# A nanobody against a deazaflavin-dependent oxidoreductase

The target is a nitroreductase family deazaflavin-dependent oxidoreductase from the Terrabacteria group.

Target sequence: MGLGSKLRIGWLYTINHSLNRLTGRWARQGSEHFSIVRTVGRKSGKTFETPIIVRPIEGGFVCELTYGPEVNWYRNLVAANGGEIVHNGVTTKIVGLEPMTTAEGIAAFTPFQRRVLRMLKRTHFVKLIAA

Starting nanobody, numbered sequentially along the chain: QVQLVESGGGLVQTGDSLRLSCAASGRSFSRYPLGWFRQAPGKERELVAAISSDGSDTYYADFAKGRFTISRDNAKNMLYLRMSSLKPEDTAVYYCAASLITDTIDEPRNYLYWGQGTQVTVSS

Modelled complex:
Amino acid sequence: MGLGSKLRIGWLYTINHSLNRLTGRWARQGSEHFSIVRTVGRKSGKTFETPIIVRPIEGGFVCELTYGPEVNWYRNLVAANGGEIVHNGVTTKIVGLEPMTTAEGIAAFTPFQRRVLRMLKRTHFVKLIAA
Amino acid sequence: QVQLVESGGGLVQTGDSLRLSCAASGRSFSRYPLGWFRQAPGKERELVAAISSDGSDTYYADFAKGRFTISRDNAKNMLYLRMSSLKPEDTAVYYCAASLITDTIDEPRNYLYWGQGTQVTVSS
């Protein structure tokens, strides 16, 4: 993972935090910015929790692979054919993944997030399929 | 999730042709880019050919160009590899694989769903 990718990830998180502060709508928006993915390590067998950003859609969640396809939570989720997402305090069982086109994936995000994702030329979107 | 089962392997002679098939089950087959990989004894698994989800784009390794043809039938959930002018060095276990990444088909690390493989043996 290159330095440029790390900077893009930090910029995306900063935008979400700044947007929340600028609007002053803490109660409405705070819980939507972070989710936890729970996975079982494919090598260790241990449970891991990783903060990620997801967008709810019909049948599951959309996730953009900001760090690419080599990150541990993603590889663990694929190997176990699932895991759990904790979003807004609700735990959802994930039973699979499937590809999404850029157009489909971007559509799940807010208008501001879509502009950022397009500016950063993000193209790796995946659906996390809920039980 | 997608499940993949290869068939069509066997013992053939140098110069023969052979058609491998990969039957897929599970949801959304037409969404997955697909590829054929091979692994000879004692060697690393290598990408042979790949095809985009709608079939509009293909990739071939240098050793496969001009001899092998990848195709897919999304209505039947099938992936194919037609191999012609086979050589003993084509002897390997051939695997069908599916990727979760739609915009790049020639990156082996993106292929995360695999079949069990089918043996192809080419005699002198």

Nothing here is measured; every structure and outcome is a computed prediction.

## CDR3 and the surface around target Tyr74

The first design changes binder leucine 100 to isoleucine and tyrosine 113 to aspartate, both in CDR3. It is predicted to bind less strongly than the starting nanobody, which remains the incumbent, the best design so far and the base for the next substitutions.

Originally, Leu100 rests against target Tyr74, Leu97, Glu98 and Pro99, and Tyr113 covers target Val78. The variant cannot be placed reliably. Isoleucine branches closer to the backbone, and aspartate brings charge to a nonpolar contact, so either could be responsible.

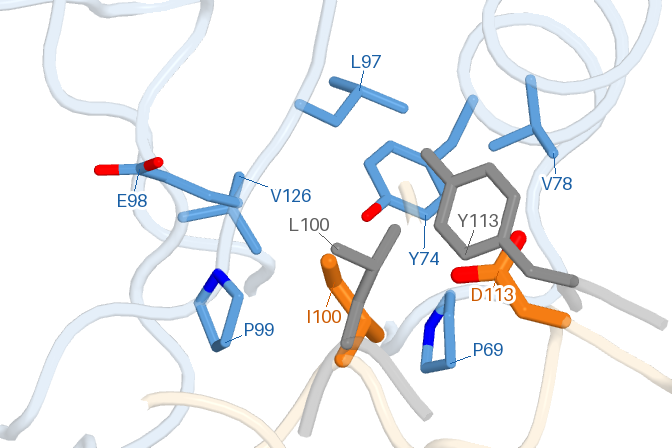
Leucine 100 to isoleucine and tyrosine 113 to aspartate, with old side chains in gray, new ones in orange and target residues, including Tyr74, Val78 and Leu97, in blue. Here and below, any dashes link polar atoms that lie close in one sampled model; the description keeps to bonds found in a majority of the models.

## CDR1 and the target strand

Think of tyrosine 32 to arginine, in the binder's CDR1, as a large downgrade to predicted binding. Tyr32 lies against target Pro99 and hydrogen-bonds to the backbone of target Leu97. With arginine, no dependable binding mode emerges. Aromatic rings stack well on proline, and a flexible, charged chain is probably a poor stand-in.

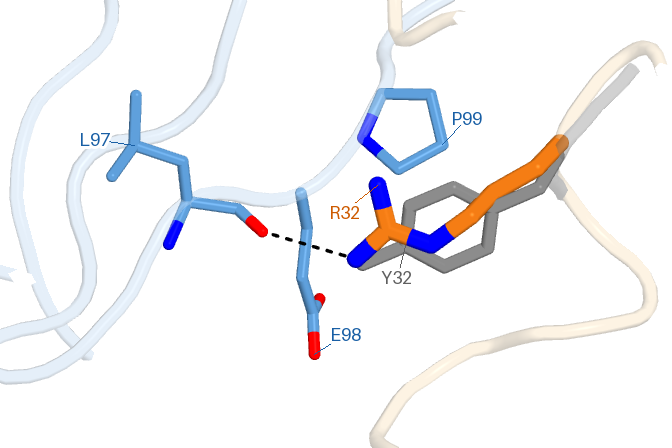
Tyrosine 32 to arginine, beside target Leu97, Glu98 and Pro99.

With serine 28 to arginine and tyrosine 32 to valine, the binder is modelled as far looser than the incumbent. Ser28 normally hydrogen-bonds to target Glu98. Arginine could in principle pair with that glutamate, but the modelled complex is too uncertain to tell. Valine may be too short to replace the ring on target Pro99, although the two effects cannot be separated.

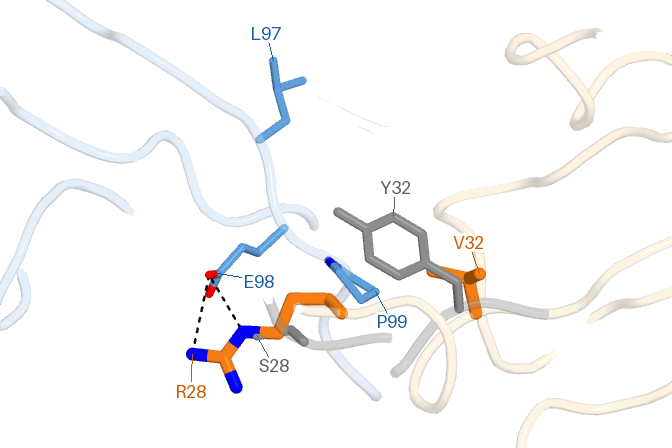
Serine 28 to arginine and tyrosine 32 to valine, near target Leu97, Glu98 and Pro99.

## CDR3 and the loop at target His124

The binder bearing threonine 104 to aspartate is predicted to stick to the target better than the incumbent, and the substitution is carried forward. Thr104 has no steady partner, whereas Asp104 hydrogen-bonds to target His124. A carboxylate is a good acceptor for a histidine NH, which plausibly explains the gain.

Other contacts shift too. Binder Arg31 gains a salt bridge to target Glu98, and binder Thr102 meets target Thr101. Binder Asp103 trades its hydrogen bond with target Thr123 for one with the target's own Thr102.

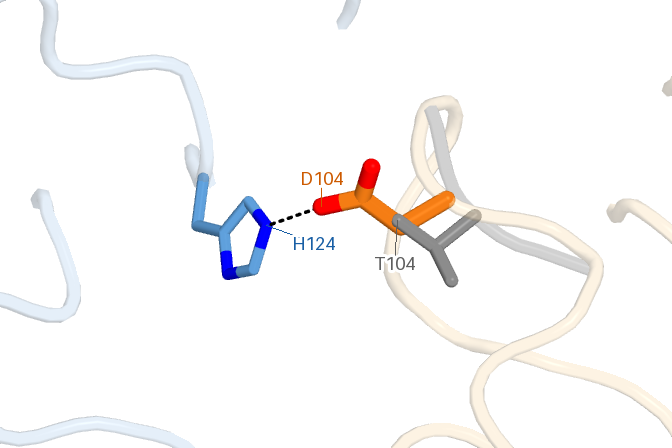
Threonine 104 to aspartate, next to target His124.

## CDR1 and the C-terminal side of CDR3

The design combining tyrosine 32 to phenylalanine with asparagine 110 to tyrosine is expected to bind much less strongly than the incumbent. Phe32 keeps target Pro99 but loses the bond to Leu97 and the contact with Glu98. Binder Asn110 only grazes target Pro69 and His124, whereas Tyr110 hydrogen-bonds to target Arg42 and leans on Val78 and Ala79.

Such different partners suggest that the whole nanobody shifts. In keeping with this, binder Gln1 leaves target Asn81, binder Arg31 leaves target Pro99, and binder Thr102 loses a bond to the target's Met100 backbone.

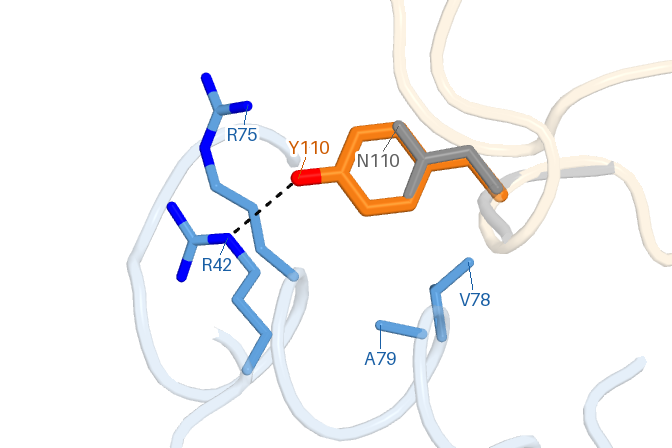
Asparagine 110 to tyrosine near target Arg42, Val78 and Ala79, with the old binder laid onto the new pose.

Think of tyrosine 32 to phenylalanine plus leucine 112 to aspartate as a severe downgrade to modelled binding. In the incumbent, Leu112 sits against Tyr74, Arg75 and Val78 on a target helix. The variant's placement is unreliable, so its contacts are unknown. Pressing a carboxylate onto that largely nonpolar surface is a plausible cost, but this design does not isolate it.

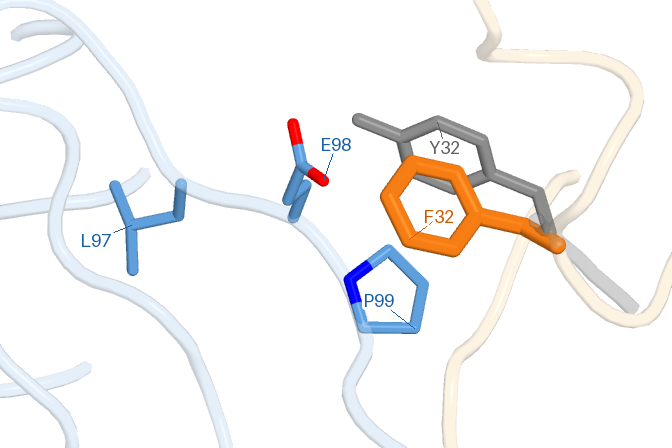
Tyrosine 32 to phenylalanine by target Leu97, Glu98 and Pro99, with the variant laid onto the earlier design's pose.

Changing arginine 31 to histidine in CDR1 is predicted to leave the binder much looser than the incumbent. Arg31 forms salt bridges with target Glu98 and Glu104, lies along Pro99 and hydrogen-bonds to that proline's backbone. The histidine design finds no convincing fit. Shorter and mostly uncharged at neutral pH, histidine probably cannot serve both glutamates.

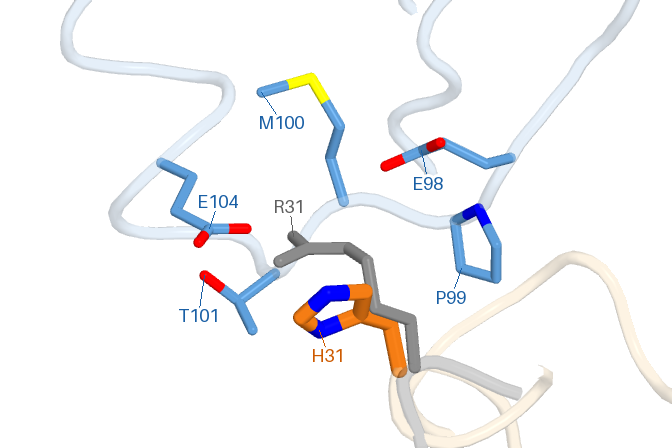
Arginine 31 to histidine near target Glu98, Pro99 and Glu104, with the variant superimposed on the earlier design's pose.

The binder bearing asparagine 110 to tyrosine alone is expected to hold the target less well than the incumbent. This time the ring settles against target Pro69 and His124, which asparagine only brushes, and hydrogen-bonds to the histidine. Meanwhile, binder Asp103 loses its bond to target Thr102. That loss may outweigh the gain, so judge a substitution across the whole interface.

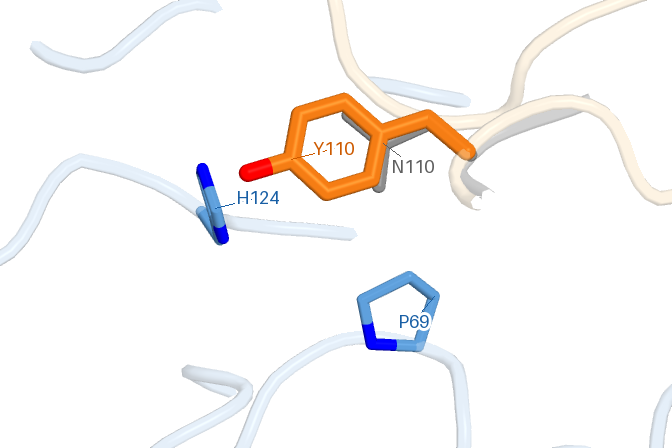
Asparagine 110 to tyrosine, with target Pro69 and His124.

## The nonpolar start of CDR3

The design with leucine 100 to alanine and isoleucine 101 to serine is computed to bind far less strongly than the incumbent. Ala100 touches only target Pro69, giving up leucine's place against Tyr74 and the strand around Leu97. Ser101 keeps isoleucine's contact with target His124 and adds a hydrogen bond, but binder Asp104 loses its own bond to that histidine, and binder Tyr32 parts from target Glu98.

Binder Arg109 gains a salt bridge to target Glu70, and binder Asn110 and Leu112 reach target Pro69. These additions apparently cannot make up for the lost nonpolar bulk.

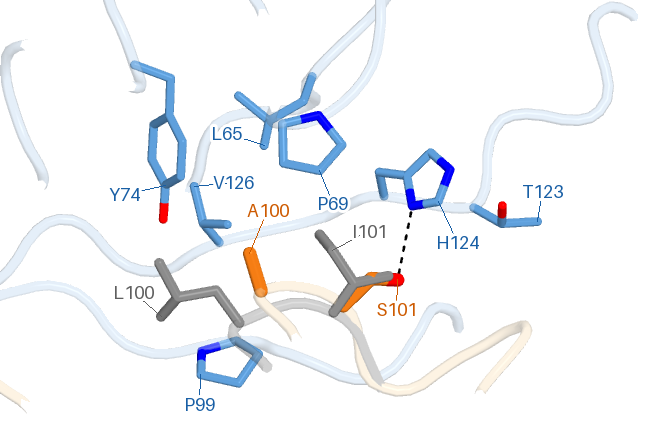
Leucine 100 to alanine and isoleucine 101 to serine, among target Pro69, Tyr74, Pro99 and His124.

Regard arginine 27 to tyrosine together with leucine 100 to arginine as a major setback for predicted binding. Arg27, in CDR1, only skims target Ile129, while Leu100 has several close partners. No trustworthy structure results. A long, charged side chain in leucine's mostly nonpolar site is the likelier culprit, though neither substitution is tested alone.

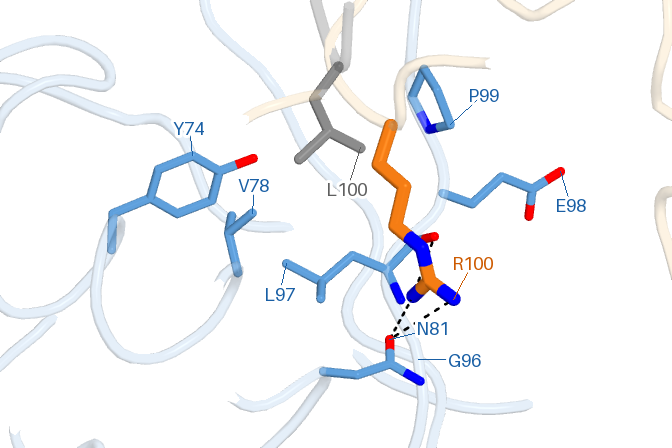
Leucine 100 to arginine, near target Tyr74, Val78, Leu97 and Pro99.

With just isoleucine 101 to valine, the binder is modelled as far looser than the incumbent. Ile101 rests on target His124, and the valine design cannot be positioned with confidence. Valine is only one carbon smaller, which hints at a demanding fit, but the single known contact does not explain so large an effect.

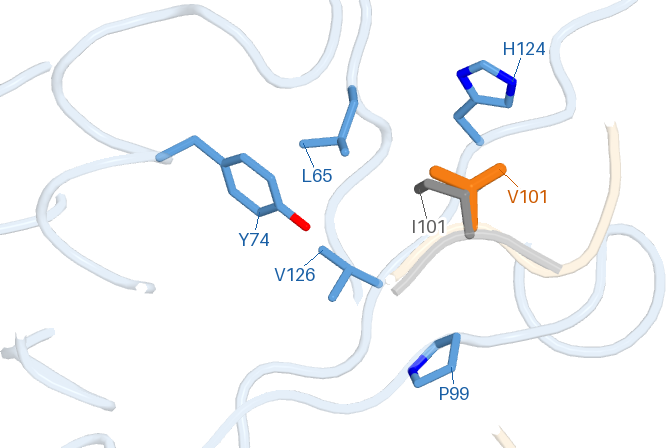
Isoleucine 101 to valine, with target Leu65, Tyr74, His124 and Val126.

## Around target Pro99 and Thr102

The binder bearing tyrosine 32 to phenylalanine and aspartate 103 to glutamate is predicted to stick better than the incumbent. Both substitutions are carried forward, joining Asp104.

Phe32 lacks the hydroxyl that bonds to target Leu97 but stays against Glu98 and Pro99. In CDR3, Glu103 keeps aspartate's hydrogen bond to target Thr102 and its contact with Thr123, and adds a bond to the backbone of target Thr102. The extra methylene probably supplies the reach, though this pairing alone cannot divide the credit.

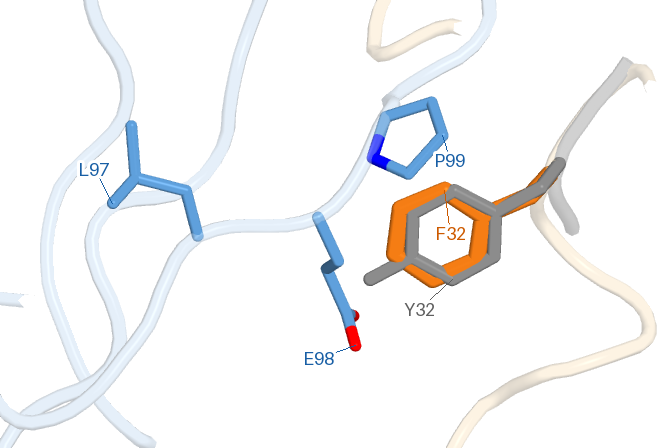
Tyrosine 32 to phenylalanine, beside target Leu97, Glu98 and Pro99.

The design with phenylalanine 32 to asparagine and leucine 100 to isoleucine is expected to bind much less strongly than the new incumbent. It removes the ring lying on target Glu98 and Pro99 and reshapes the side chain that meets target Tyr74, Leu97 and Glu98. Its own contacts are uncertain. Either change may contribute, and the result fits the earlier designs lacking an aromatic residue at binder position 32.

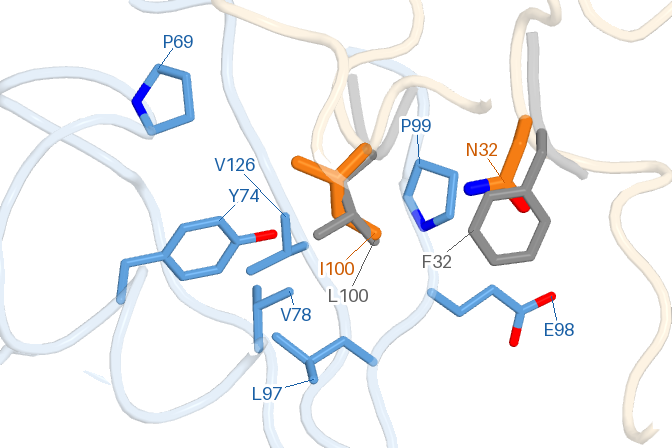
Phenylalanine 32 to asparagine and leucine 100 to isoleucine, near target Tyr74, Leu97, Glu98 and Pro99.

## The target helix and its neighbouring strand

Think of leucine 112 to isoleucine as a downgrade to computed binding. In the incumbent, Leu112 spans target Tyr74 and Val78, whereas Ile112 reaches only Val78. Binder Tyr113 also slips off that valine, although binder Leu100 picks up target Pro99. The two isomers have the same volume, so the position of the branch seems to matter for covering this helix.

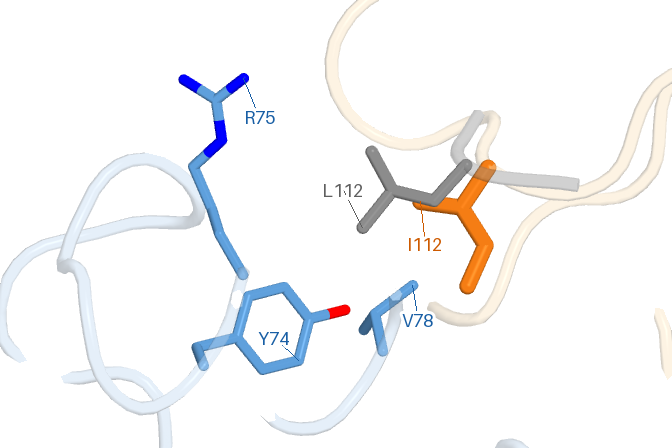
Leucine 112 to isoleucine, facing target Tyr74, Arg75 and Val78.

Changing arginine 31 to glutamine and leucine 112 to valine is predicted to make the binder far looser than the incumbent. No reliable arrangement is found, so the explanation rests on chemistry. Neutral glutamine cannot form arginine's salt bridges to target Glu98 and Glu104, and valine may be too short to span target Tyr74 and Val78. Their separate costs are unknown.

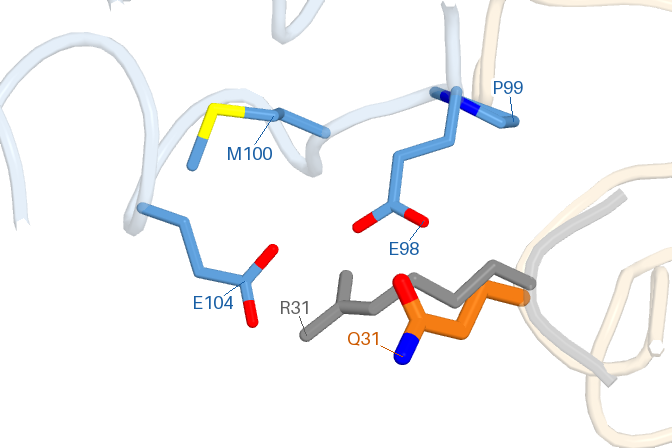
Arginine 31 to glutamine near target Glu98, Pro99 and Glu104, with the variant overlaid on the earlier design's pose.

The binder bearing leucine 100 to isoleucine and isoleucine 101 to proline is expected to hold the target far worse than the incumbent. The original pair touches target Tyr74, Leu97, Glu98 and His124, while the new pair's placement is unresolved. Proline restricts the backbone and removes its NH, so it may distort CDR3 on top of any misfit at position 100.

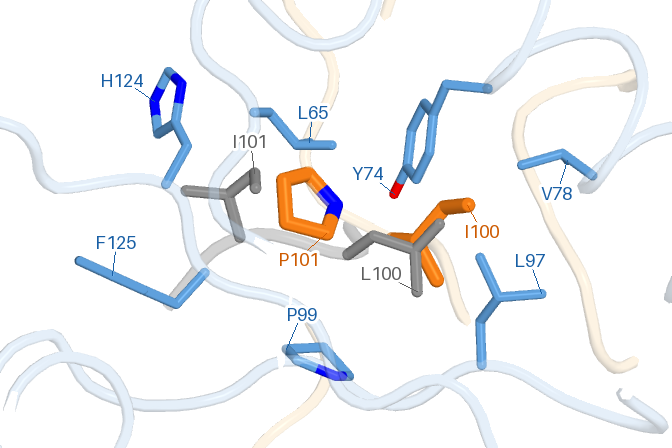
Leucine 100 to isoleucine and isoleucine 101 to proline, among target Tyr74, Leu97, Pro99 and His124.

The design reverting phenylalanine 32 to tyrosine is predicted to bind less strongly than the incumbent. Tyr32 regains the hydrogen bond to the target's Leu97 backbone and keeps Pro99, but no longer lies against Glu98. Binder Arg109 gains contact with target Glu70, while binder Glu103 loses its bond to the backbone of target Thr102.

This design isolates position 32: alongside Glu103, the predictions prefer phenylalanine. Satisfying the hydroxyl may nudge the binder away from more useful contacts.

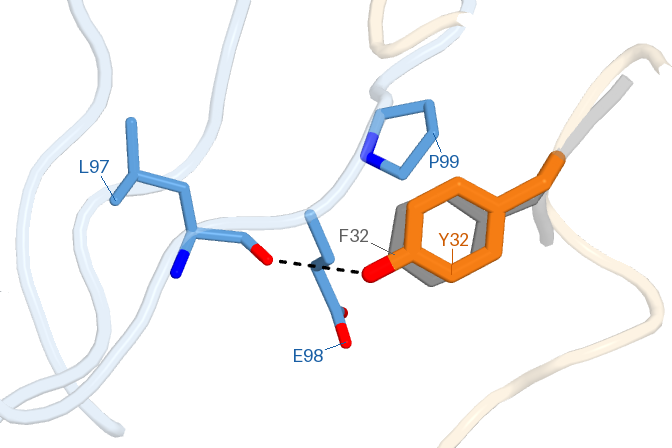
Phenylalanine 32 to tyrosine, beside target Leu97, Glu98 and Pro99.

## The interface as a whole

The best design carries tyrosine 32 to phenylalanine, aspartate 103 to glutamate and threonine 104 to aspartate. It is predicted to bind far better than the starting nanobody, and its interface is modelled with confidence.

Final sequence: QVQLVESGGGLVQTGDSLRLSCAASGRSFSRFPLGWFRQAPGKERELVAAISSDGSDTYYADFAKGRFTISRDNAKNMLYLRMSSLKPEDTAVYYCAASLITEDIDEPRNYLYWGQGTQVTVSS

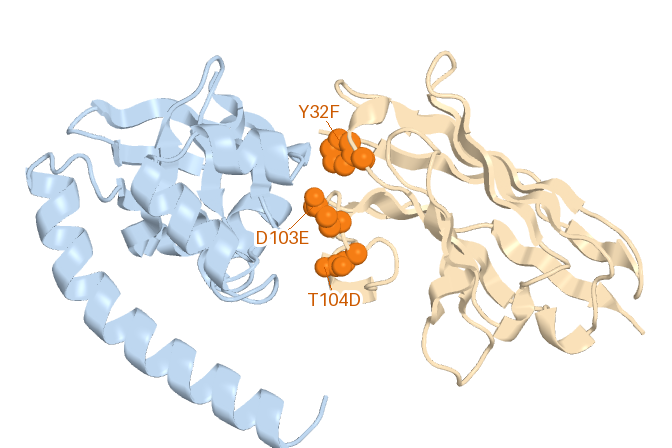
The final complex, with the target in pale blue, the binder in pale orange and side chains that differ from the start as orange spheres.

In CDR1, the predictions favor arginine at position 31, bridging target Glu98 and Glu104, and an aromatic ring at 32 against target Pro99, preferably phenylalanine when binder Glu103 is present.

In CDR3, they favor nonpolar side chains of particular shapes: Leu100 against target Tyr74 and Leu97, Ile101 against target His124, and Leu112 across target Tyr74 and Val78, with binder Tyr113 alongside. They also favor acidic hydrogen-bond acceptors, Asp104 for target His124 and Glu103 for target Thr102, although only Asp104 shows a predicted benefit on its own.

The predictions argue against replacing the binder's Arg31, removing the ring at 32 or putting tyrosine at 110. They also disfavor designs that shorten, rebranch or add charge to the nonpolar CDR3 residues, where even a conservative substitution can be costly.